# A nanobody against archaeal ribosomal protein eL20

The target was eL20, an archaeal protein of the large ribosomal subunit, possibly represented here by a single domain: MKAFEVSGQFIESHRKWQPFALEVAAADESAAKEKTLALMGSRHKVKRKNIQIVVVKSLRVEEVTDHAVRHMLEAKK

The starting binder was a nanobody (VHH) of 119 residues: QVQLQESGGGLVQSGGSLRLSCAASRNISELFRTGWYRQAPGNQRELVASILFEDRIRYVDSVKGRFTISRDIAENTVYLQMNSLNPEDTAVYYCKGEEIRPYRVDEYWGKGTQVTVSS

Backbone model:
């Protein structure tokens, strides 16, 4: 289990593209992208075609700010 | 293109404080992320603190509780308040800005300002 910051842009109806950045715990970059797409879809009610992932960055546990993600990394270590 | 200029570095005794400033040539509210990195001689450049566009702040563990990052949109400036400094904080401090684009992130760096903490 690794930590990632997944960043990009998304668009809601009648609005311009908005940035996003999420911290996620996942096994690899591919899983991190899928988890991010799911979270963005449920949180913002946007379809995947309206979500553009631009960068996936692995994080050291010291860099993680999301408490749940940090806890998962420490528990799985 | 964004130009970044750091100021506020210098020599300070252990336990002292410094405030770094990073002036930007464009509206910093348009940047995806702004932050401070540092590099001691012989080491890799490392994150110190950053602010995302939503004001989410990240600190490296070694500076938590001692350093405070902030920004002033009206002054177009990012600050790093450094308290309880120790010799291990000695480094060149760089301001970084990030702009998110379709298919890439553009990165901008200042030239750096030296911080030296004497024992």
């Amino acid at each position: 289990m690794k930590a990632f910051e997944v960043s990009g842009q998304f668009i809601e109806s009648h609005r311009k593209w908005q940035p996003f950045a999420l911290e996620v715990a996942a096994a690899d970059e591919s899983a991190a992208k899928e988890k991010t797409l799911a979270l963005m879809g449920s949180r913002h009610k946007v379809k995947r075609k309206n979500i553009q992932i631009v960068v996936v960055k692995s994080l050291r546990v010291e860099e993680v700010t999301d408490h749940a993600v940090r806890h998962m990394l420490e528990a799985k270590k | 293109q964004v130009q970044l200029q750091e100021s506020g570095g210098g020599l300070v005794q252990s336990g002292g404080s410094l405030r770094l400033s990073c002036a930007a040539s464009r509206n910093i509210s348009e940047l995806f992320r702004t932050g401070w990195y540092r590099q001691a001689p012989g080491n890799q450049r490392e994150l110190v603190a950053s602010i995302l566009f939503e004001d989410r702040i990240r600190y490296v563990d070694s500076v938590k509780g001692r350093f405070t990052i902030s920004r002033d949109i009206a002054e177009n400036t990012v600050y790093l308040q450094m308290n309880s400094l120790n010799p291990e904080d000695t480094a060149v401090y760089y301001c970084k800005g990030e702009e998110i684009r379709p298919y890439r992130v553009d990165e901008y760096w200042g030239k750096g300002t030296q911080v030296t903490v004497s024992s």

The site lay mainly along the target's strands, where small and nonpolar residues (S7, G8, P19, F20, A21, V54, V55) mixed with polar Q9 and Q52 and charged E5, E23 and K57. Loop residues W17, R60 and T65 and helical E62 and E63 completed it. The starting binder rested F32 and F53 against the target's P19 and F20, set I100 against its G8, Q9 and V54, and reached its glutamates with R33 and R58.

Nothing was tested at the bench: all structures and effects on binding were computed. Residues are numbered sequentially along each chain, without an antibody numbering scheme. Every change was made in the binder and compared with the reference, the best design up to that point.

## Trial 1: P102L

In this binder, P102L was predicted to boost binding. The CDR3 proline had only grazed the target's Q9 and Q52, whereas leucine lay against W17 and Q52. The backbone of binder R101 also gained a hydrogen bond to target Q9, although binder I100 lost its contact there. Leucine's longer reach probably let it cover part of the tryptophan, and removing proline may have freed the loop to adjust. This design became the reference.

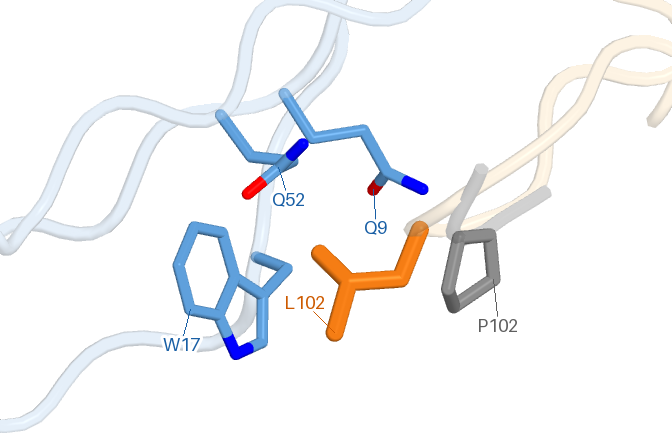
P102L is shown near target Q9, W17 and Q52, with the old side chain gray, the new one orange and the target's residues blue. Here and below, any dashes link polar atoms that lie close in one sampled model; the text follows the consensus of the predictions, so the two can differ.

## Trial 2: F32M

With F32M, the binder was computed to be looser than the reference. The CDR1 phenylalanine had spanned the target's S7, P19, F20 and A21, but methionine kept only S7. New contacts from binder F53 to target A21 and from the binder's I100 backbone to target Q9 did not compensate. A flexible chain apparently covered this patch less well than a flat ring, and F32 was retained.

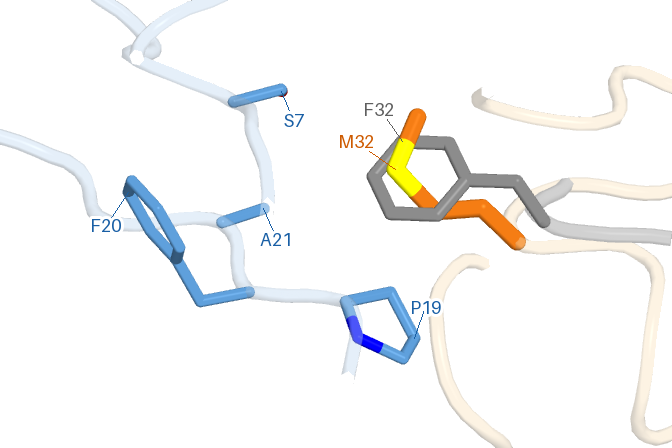
F32M is shown with target S7, P19, F20 and A21.

## Trial 3: R56K/I100M/V105I

Relative to the reference, R56K/I100M/V105I gave an equivalent predicted binder. In CDR2, lysine gave up the arginine's hydrogen bond to the target's A21 backbone and merely brushed T65. In CDR3, methionine kept the contacts with target S7, G8 and V54 and added Q9, while residue 105 stayed against target V55. Binder V60 and D61 also gained contacts with target E62. Gains and losses may have cancelled, and none of the changes was kept.

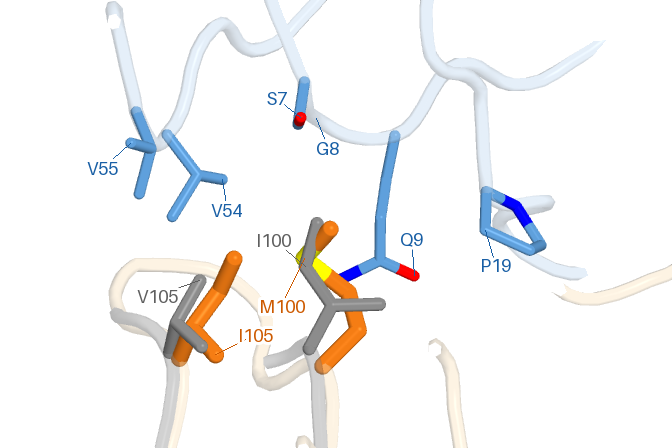
I100M and V105I are shown with target S7, G8, Q9, P19, V54 and V55.

## Trial 4: E54D/D55G/R101N

Predicted binding went up with E54D/D55G/R101N. The binder's CDR2 positions 54 and 55 had no lasting contact with the target before or after. In CDR3, N101 lost the backbone hydrogen bond to target Q9 and only skimmed Q9 and V54. Binder L102 gained contact with target Q9, while binder Y103 withdrew from Q52. These contacts did not explain the gain. Glycine may have eased the CDR2 turn, but no change was tested alone. All three entered the new reference.

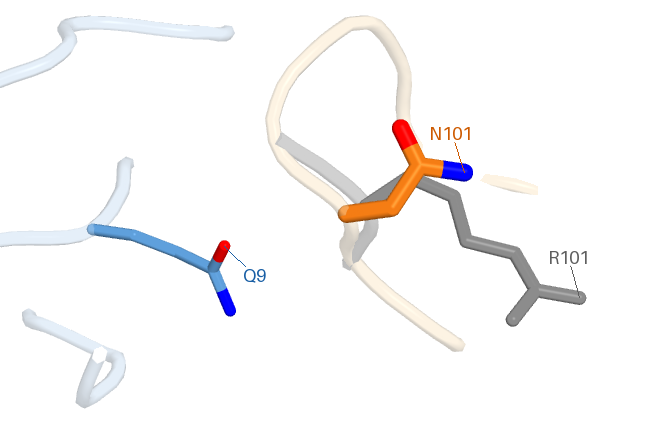
R101N is shown beside target Q9.

## Trial 5: R33N/N101Y/R104I

The sequence containing R33N/N101Y/R104I was predicted to bind far more loosely, and it could not be placed reliably on the target. In the reference, R33 of CDR1 formed a salt bridge with target E5, whereas binder N101 and R104 made only glancing contacts. Loss of the charge pair was a plausible cause, though the other changes could have contributed. The reference stood.

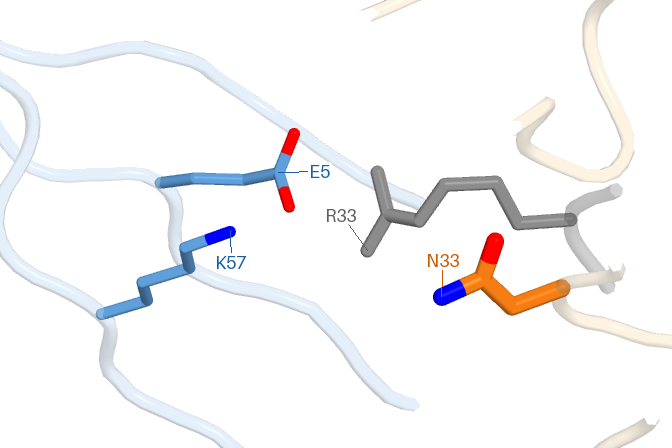
R33N is shown with target E5 and K57.

## Trial 6: R104Q

R104Q did not appreciably alter modelled binding. Arginine and glutamine alike just grazed target V54, suggesting that the positive charge at this CDR3 position contributed little. The change was not carried forward.

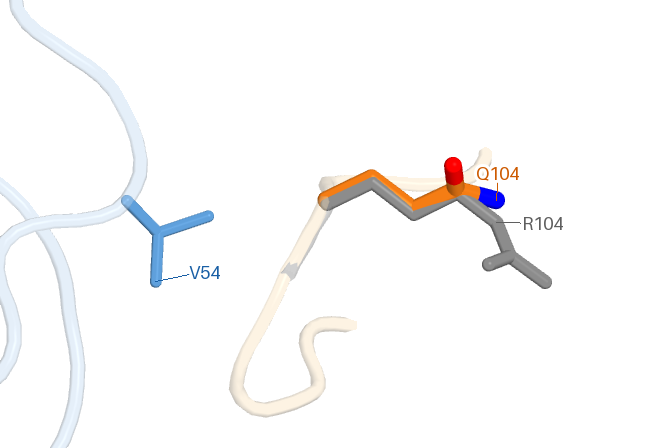
R104Q is shown near target V54.

## Trial 7: L52V/Y59N/I100F

With L52V/Y59N/I100F, the predicted binder was far looser than the reference, and no dependable complex emerged. In the binder's CDR2, L52 had rested on target A21 and Y59 had brushed E62. Its I100 had fitted against target S7, G8 and V54. Valine may have fallen short of A21, or phenylalanine may have crowded the strand surface, but the effects could not be separated. The set was discarded.

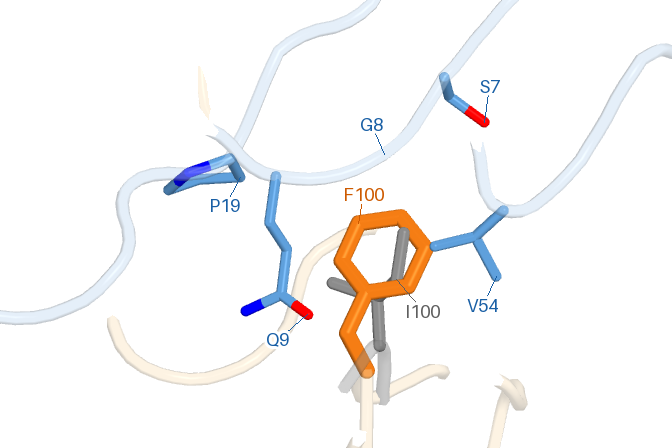
I100F is shown with target S7, G8, Q9, P19 and V54.

## Trial 8: F32Y

Relative to the reference, F32Y made a poorer predicted binder. Tyrosine kept the ring's contacts with target S7 and P19 and added hydrogen bonds to S7 and the F20 backbone, so the contacts alone did not account for the decline. A buried hydroxyl must shed its water, and the new bonds may not have repaid that cost. Phenylalanine stayed.

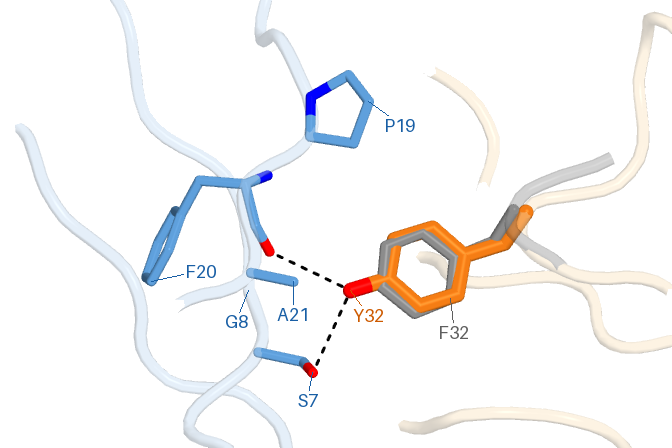
F32Y is shown with target S7, G8, P19, F20 and A21.

## Trial 9: F32I

Computed binding fell sharply with F32I. Isoleucine touched target P19 but no longer S7. Binder I100 also lost target S7 and V54 while gaining Q9, and binder D61 came away from target E62. The shorter, branched side chain seemed to unsettle contacts well beyond its own, which suggested that the ring helped seat the whole binder. The change was rejected.

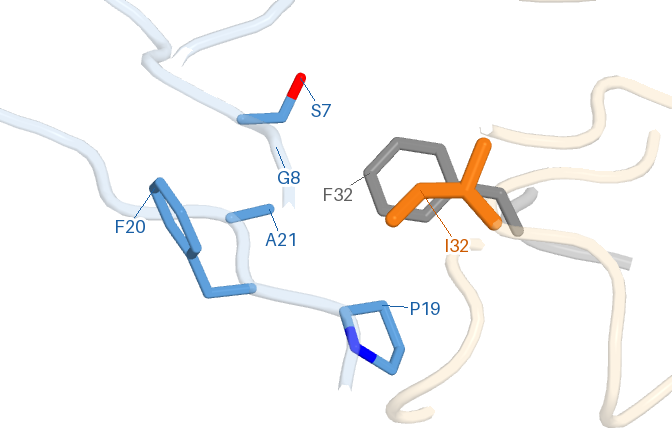
F32I is shown with target S7, G8, P19, F20 and A21.

## Trial 10: R58T

The sequence containing R58T was predicted to bind about as tightly as the reference. This CDR2 arginine had formed salt bridges with target E5 and E23 and a hydrogen bond to the E63 backbone, while lying close to the like charge of K57. Threonine kept only the packing against E63 and T65, and binder F32 gained contact with target A21. The arginine's attractions were perhaps offset by repulsion and by the cost of immobilizing a long, hydrated side chain. The reference was unchanged.

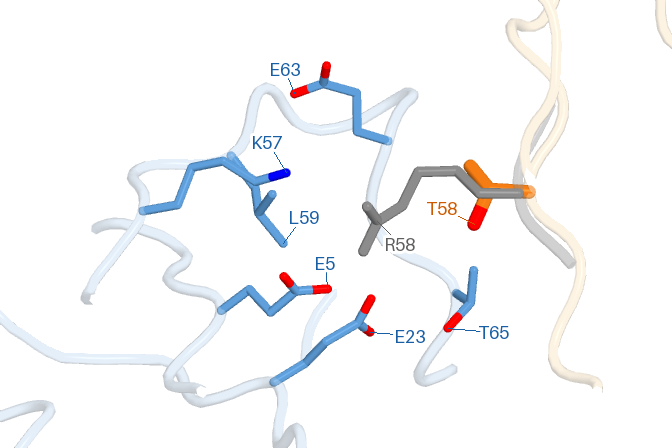
R58T is shown with target E5, E23, K57, L59, E63 and T65.

## Trial 11: R104K

In this binder, R104K left predicted binding essentially unaltered. Lysine made the same faint contact with target V54 as arginine and glutamine had, consistent with a position at the margin of the interface. It was not adopted.

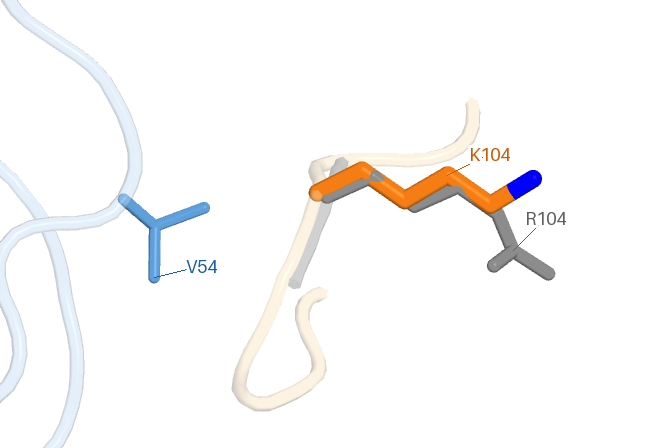
R104K is shown near target V54.

## Trial 12: F32W/R33W/F53I

The F32W/R33W/F53I variant was computed to be far looser than the reference and had no trustworthy binding orientation. It enlarged the ring that met target S7 and P19, removed the salt bridge to E5, and took away the CDR2 ring that lay against P19 and F20. Any of these could have been damaging, and none was carried forward.

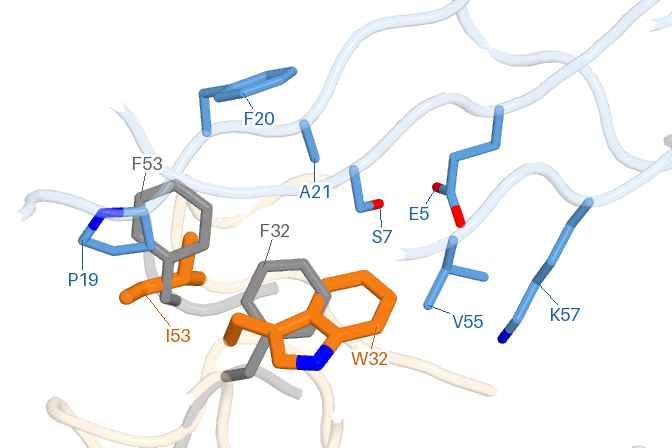
F32W and F53I are shown with target E5, S7, P19, F20, A21, V55 and K57.

## Trial 13: F32L/R58P/Y59H

Relative to the reference, F32L/R58P/Y59H made a much poorer predicted binder, whose position on the target was uncertain. Leucine removed the ring from target S7 and P19, and histidine replaced a tyrosine with little contact at target E62. Threonine had shown that the binder could spare the salt bridges of R58, but proline also removes a backbone hydrogen-bond donor and may have distorted the strand. The cause remained unresolved, and the reference was kept.

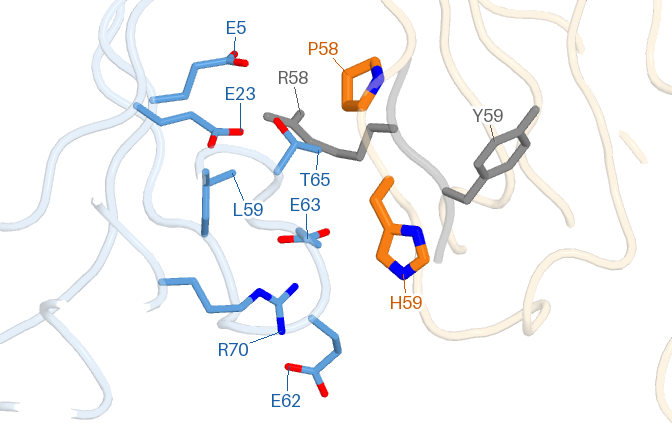
R58P and Y59H are shown, with the variant laid onto the earlier design's pose, near target E5, E23, L59, E62, E63, T65 and R70.

## Trial 14: R58V

Predicted binding rose with R58V. Valine gave up the arginine's salt bridges and hydrogen bond, escaped the repulsion from target K57, and touched only E63. Elsewhere, the backbones of binder D61 and I100 gained hydrogen bonds to target E62 and Q9 respectively, although D61 now lay near the like charge of E62.

Valine resembles threonine in shape but has a methyl in place of the hydroxyl. Since threonine had only matched arginine, smaller size alone was an insufficient explanation. A nonpolar group probably sat more comfortably against the hydrocarbon part of the target's glutamate. This design became the reference.

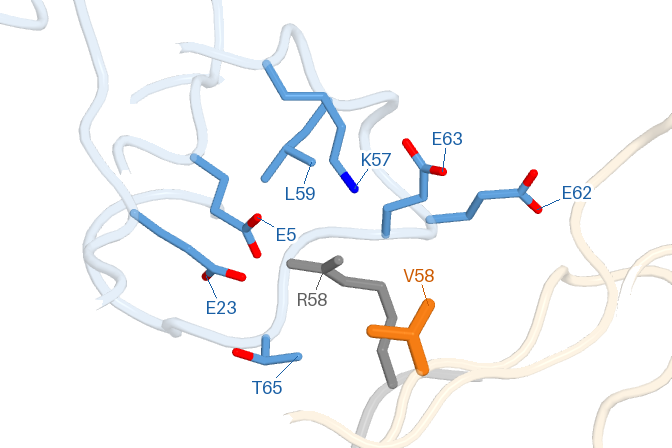
R58V is shown with target E5, E23, K57, L59, E62, E63 and T65.

## Trial 15: R33M

The sequence containing R33M was predicted to bind far more loosely, with no reliable placement on the target. Methionine offered much of arginine's length but could not form its salt bridge with target E5. This single change suggested that the pairing was important despite the nearby target K57, in keeping with the earlier sets that had replaced binder R33. Arginine was retained.

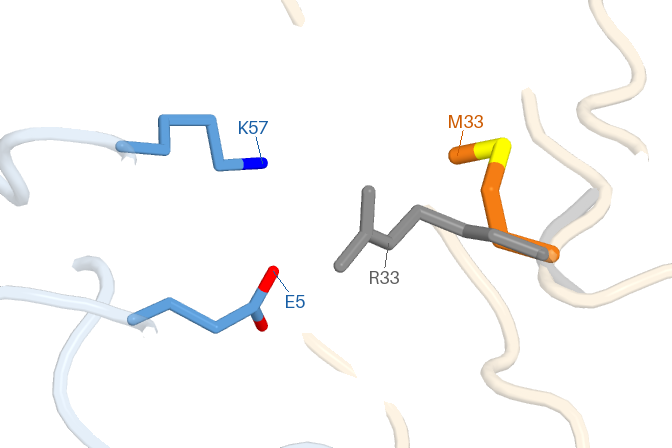
R33M is shown, with the variant laid onto the earlier design's pose, near target E5 and K57.

## Trial 16: V105I

On its own, V105I did not noticeably alter predicted binding. Both side chains rested against target V55, and the hydrogen bond to target Q9 passed from the backbone of binder I100 to that of L102. The extra carbon apparently found little more to cover, and valine stayed.

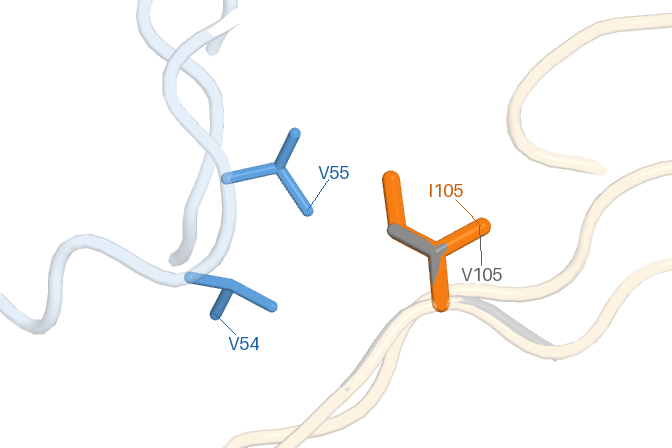
V105I is shown with target V54 and V55.

## Trial 17: Y103E

With Y103E, the modelled binder was on par with the reference. Tyrosine and glutamate each had only fleeting contact with target V54, so this CDR3 position probably faced mostly solvent. The hydrogen bond from the binder's I100 backbone to target Q9 disappeared at no evident cost. The change was not kept.

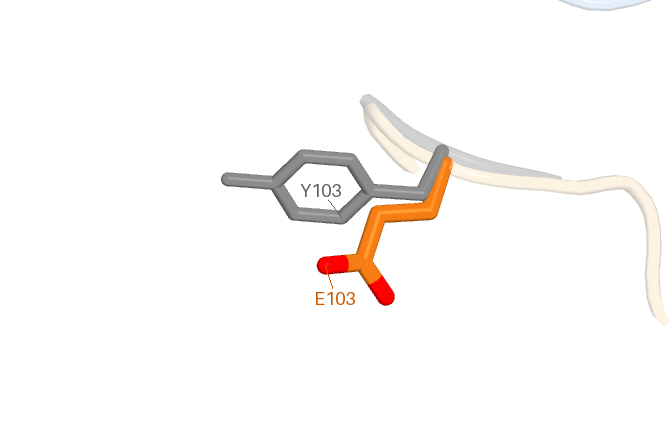
Y103E is shown with no target residue close enough to be drawn.

## Trial 18: R56I

Relative to the reference, R56I made a weaker predicted binder. Isoleucine exchanged the hydrogen bond to the target's A21 backbone for contact with T65, and binder I100 lost its backbone bond to target Q9. Neither loss was a sufficient explanation, since Y103E had shed the latter harmlessly and the set containing R56K had tolerated losing the former. A long, positively charged side chain may simply have suited this spot better than a branched, nonpolar one. R56 remained.

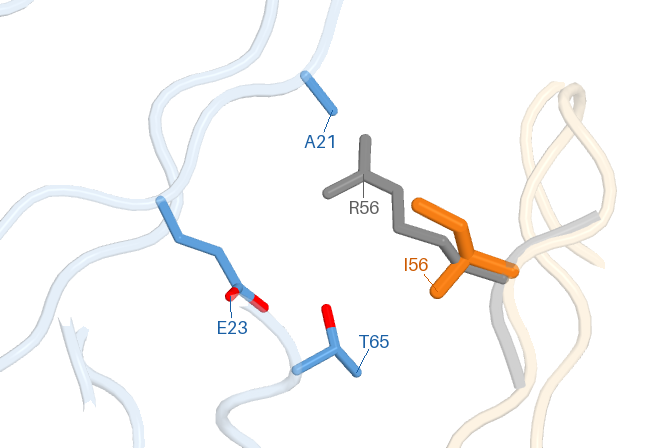
R56I is shown with target A21, E23 and T65.

## Trial 19: F32R

Computed binding dropped steeply with F32R, and the variant had no convincing position on the target. Phenylalanine had covered target S7, P19 and A21, an uncharged patch that offered arginine no acidic partner. Burying a charge there was presumably costly, and the change was rejected.

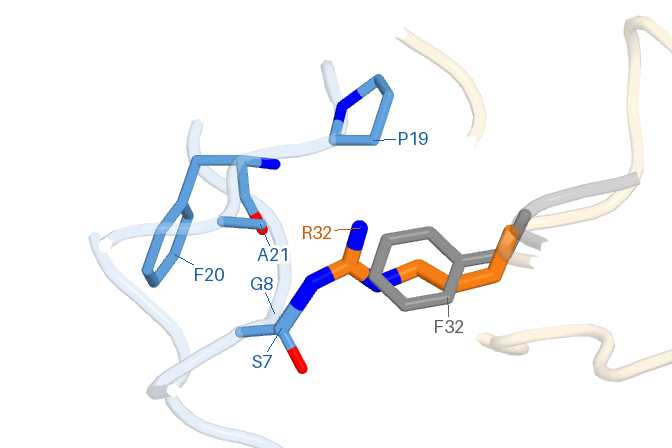
F32R is shown with target S7, G8, P19, F20 and A21.

## The final design and what the target favored

The best design was the reference established in trial 14, carrying E54D/D55G/R58V/R101N/P102L. It was predicted to bind far better than the starting nanobody, and its interface was modelled with confidence.

Its sequence was: QVQLQESGGGLVQSGGSLRLSCAASRNISELFRTGWYRQAPGNQRELVASILFDGRIVYVDSVKGRFTISRDIAENTVYLQMNSLNPEDTAVYYCKGEEINLYRVDEYWGKGTQVTVSS

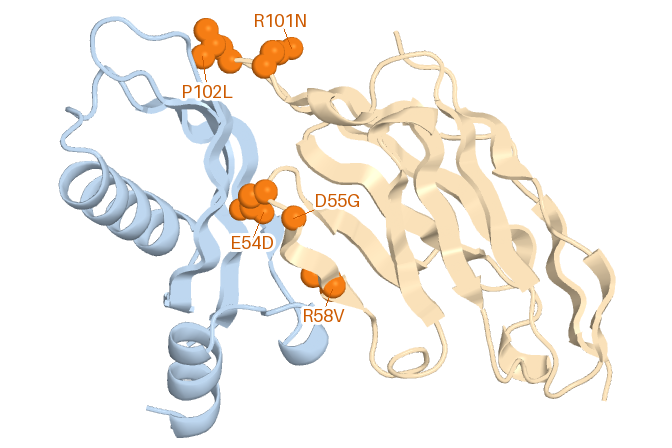
The whole final complex is shown with the target pale blue, the binder pale orange and the side chains that differ from the start as orange spheres.

The predictions favored two anchors in the binder's CDR1: phenylalanine at 32, over the target's S7, P19 and A21, and arginine at 33, paired with its E5. Every tested replacement of either fared worse, alone or in combination. In CDR2 they favored arginine over isoleucine at 56, beside the target's A21 backbone, and a small nonpolar valine at 58, against its E63. Binder F53 covered target P19 and F20, though it was never varied alone, and framework L47, V60 and D61 met target E62 and E63.

In CDR3 the predictions favored aliphatic side chains: leucine at 102 reaching the target's Q9, W17 and Q52, with isoleucine retained at 100 over its S7, G8 and V54, and valine or isoleucine at 105 against its V55. Binder positions 103 and 104 tolerated the polar and charged replacements tried, while D54, G55 and N101 were supported only as a group.

The changes to avoid, by these predictions, were removing the ring at binder position 32 or adding a hydroxyl to it, neutralizing position 33, and putting a branched nonpolar residue at 56. Extra polar contacts were no guarantee of tighter predicted binding, since the binder gained hydrogen bonds with F32Y and declined, yet lost salt bridges with R58V and improved.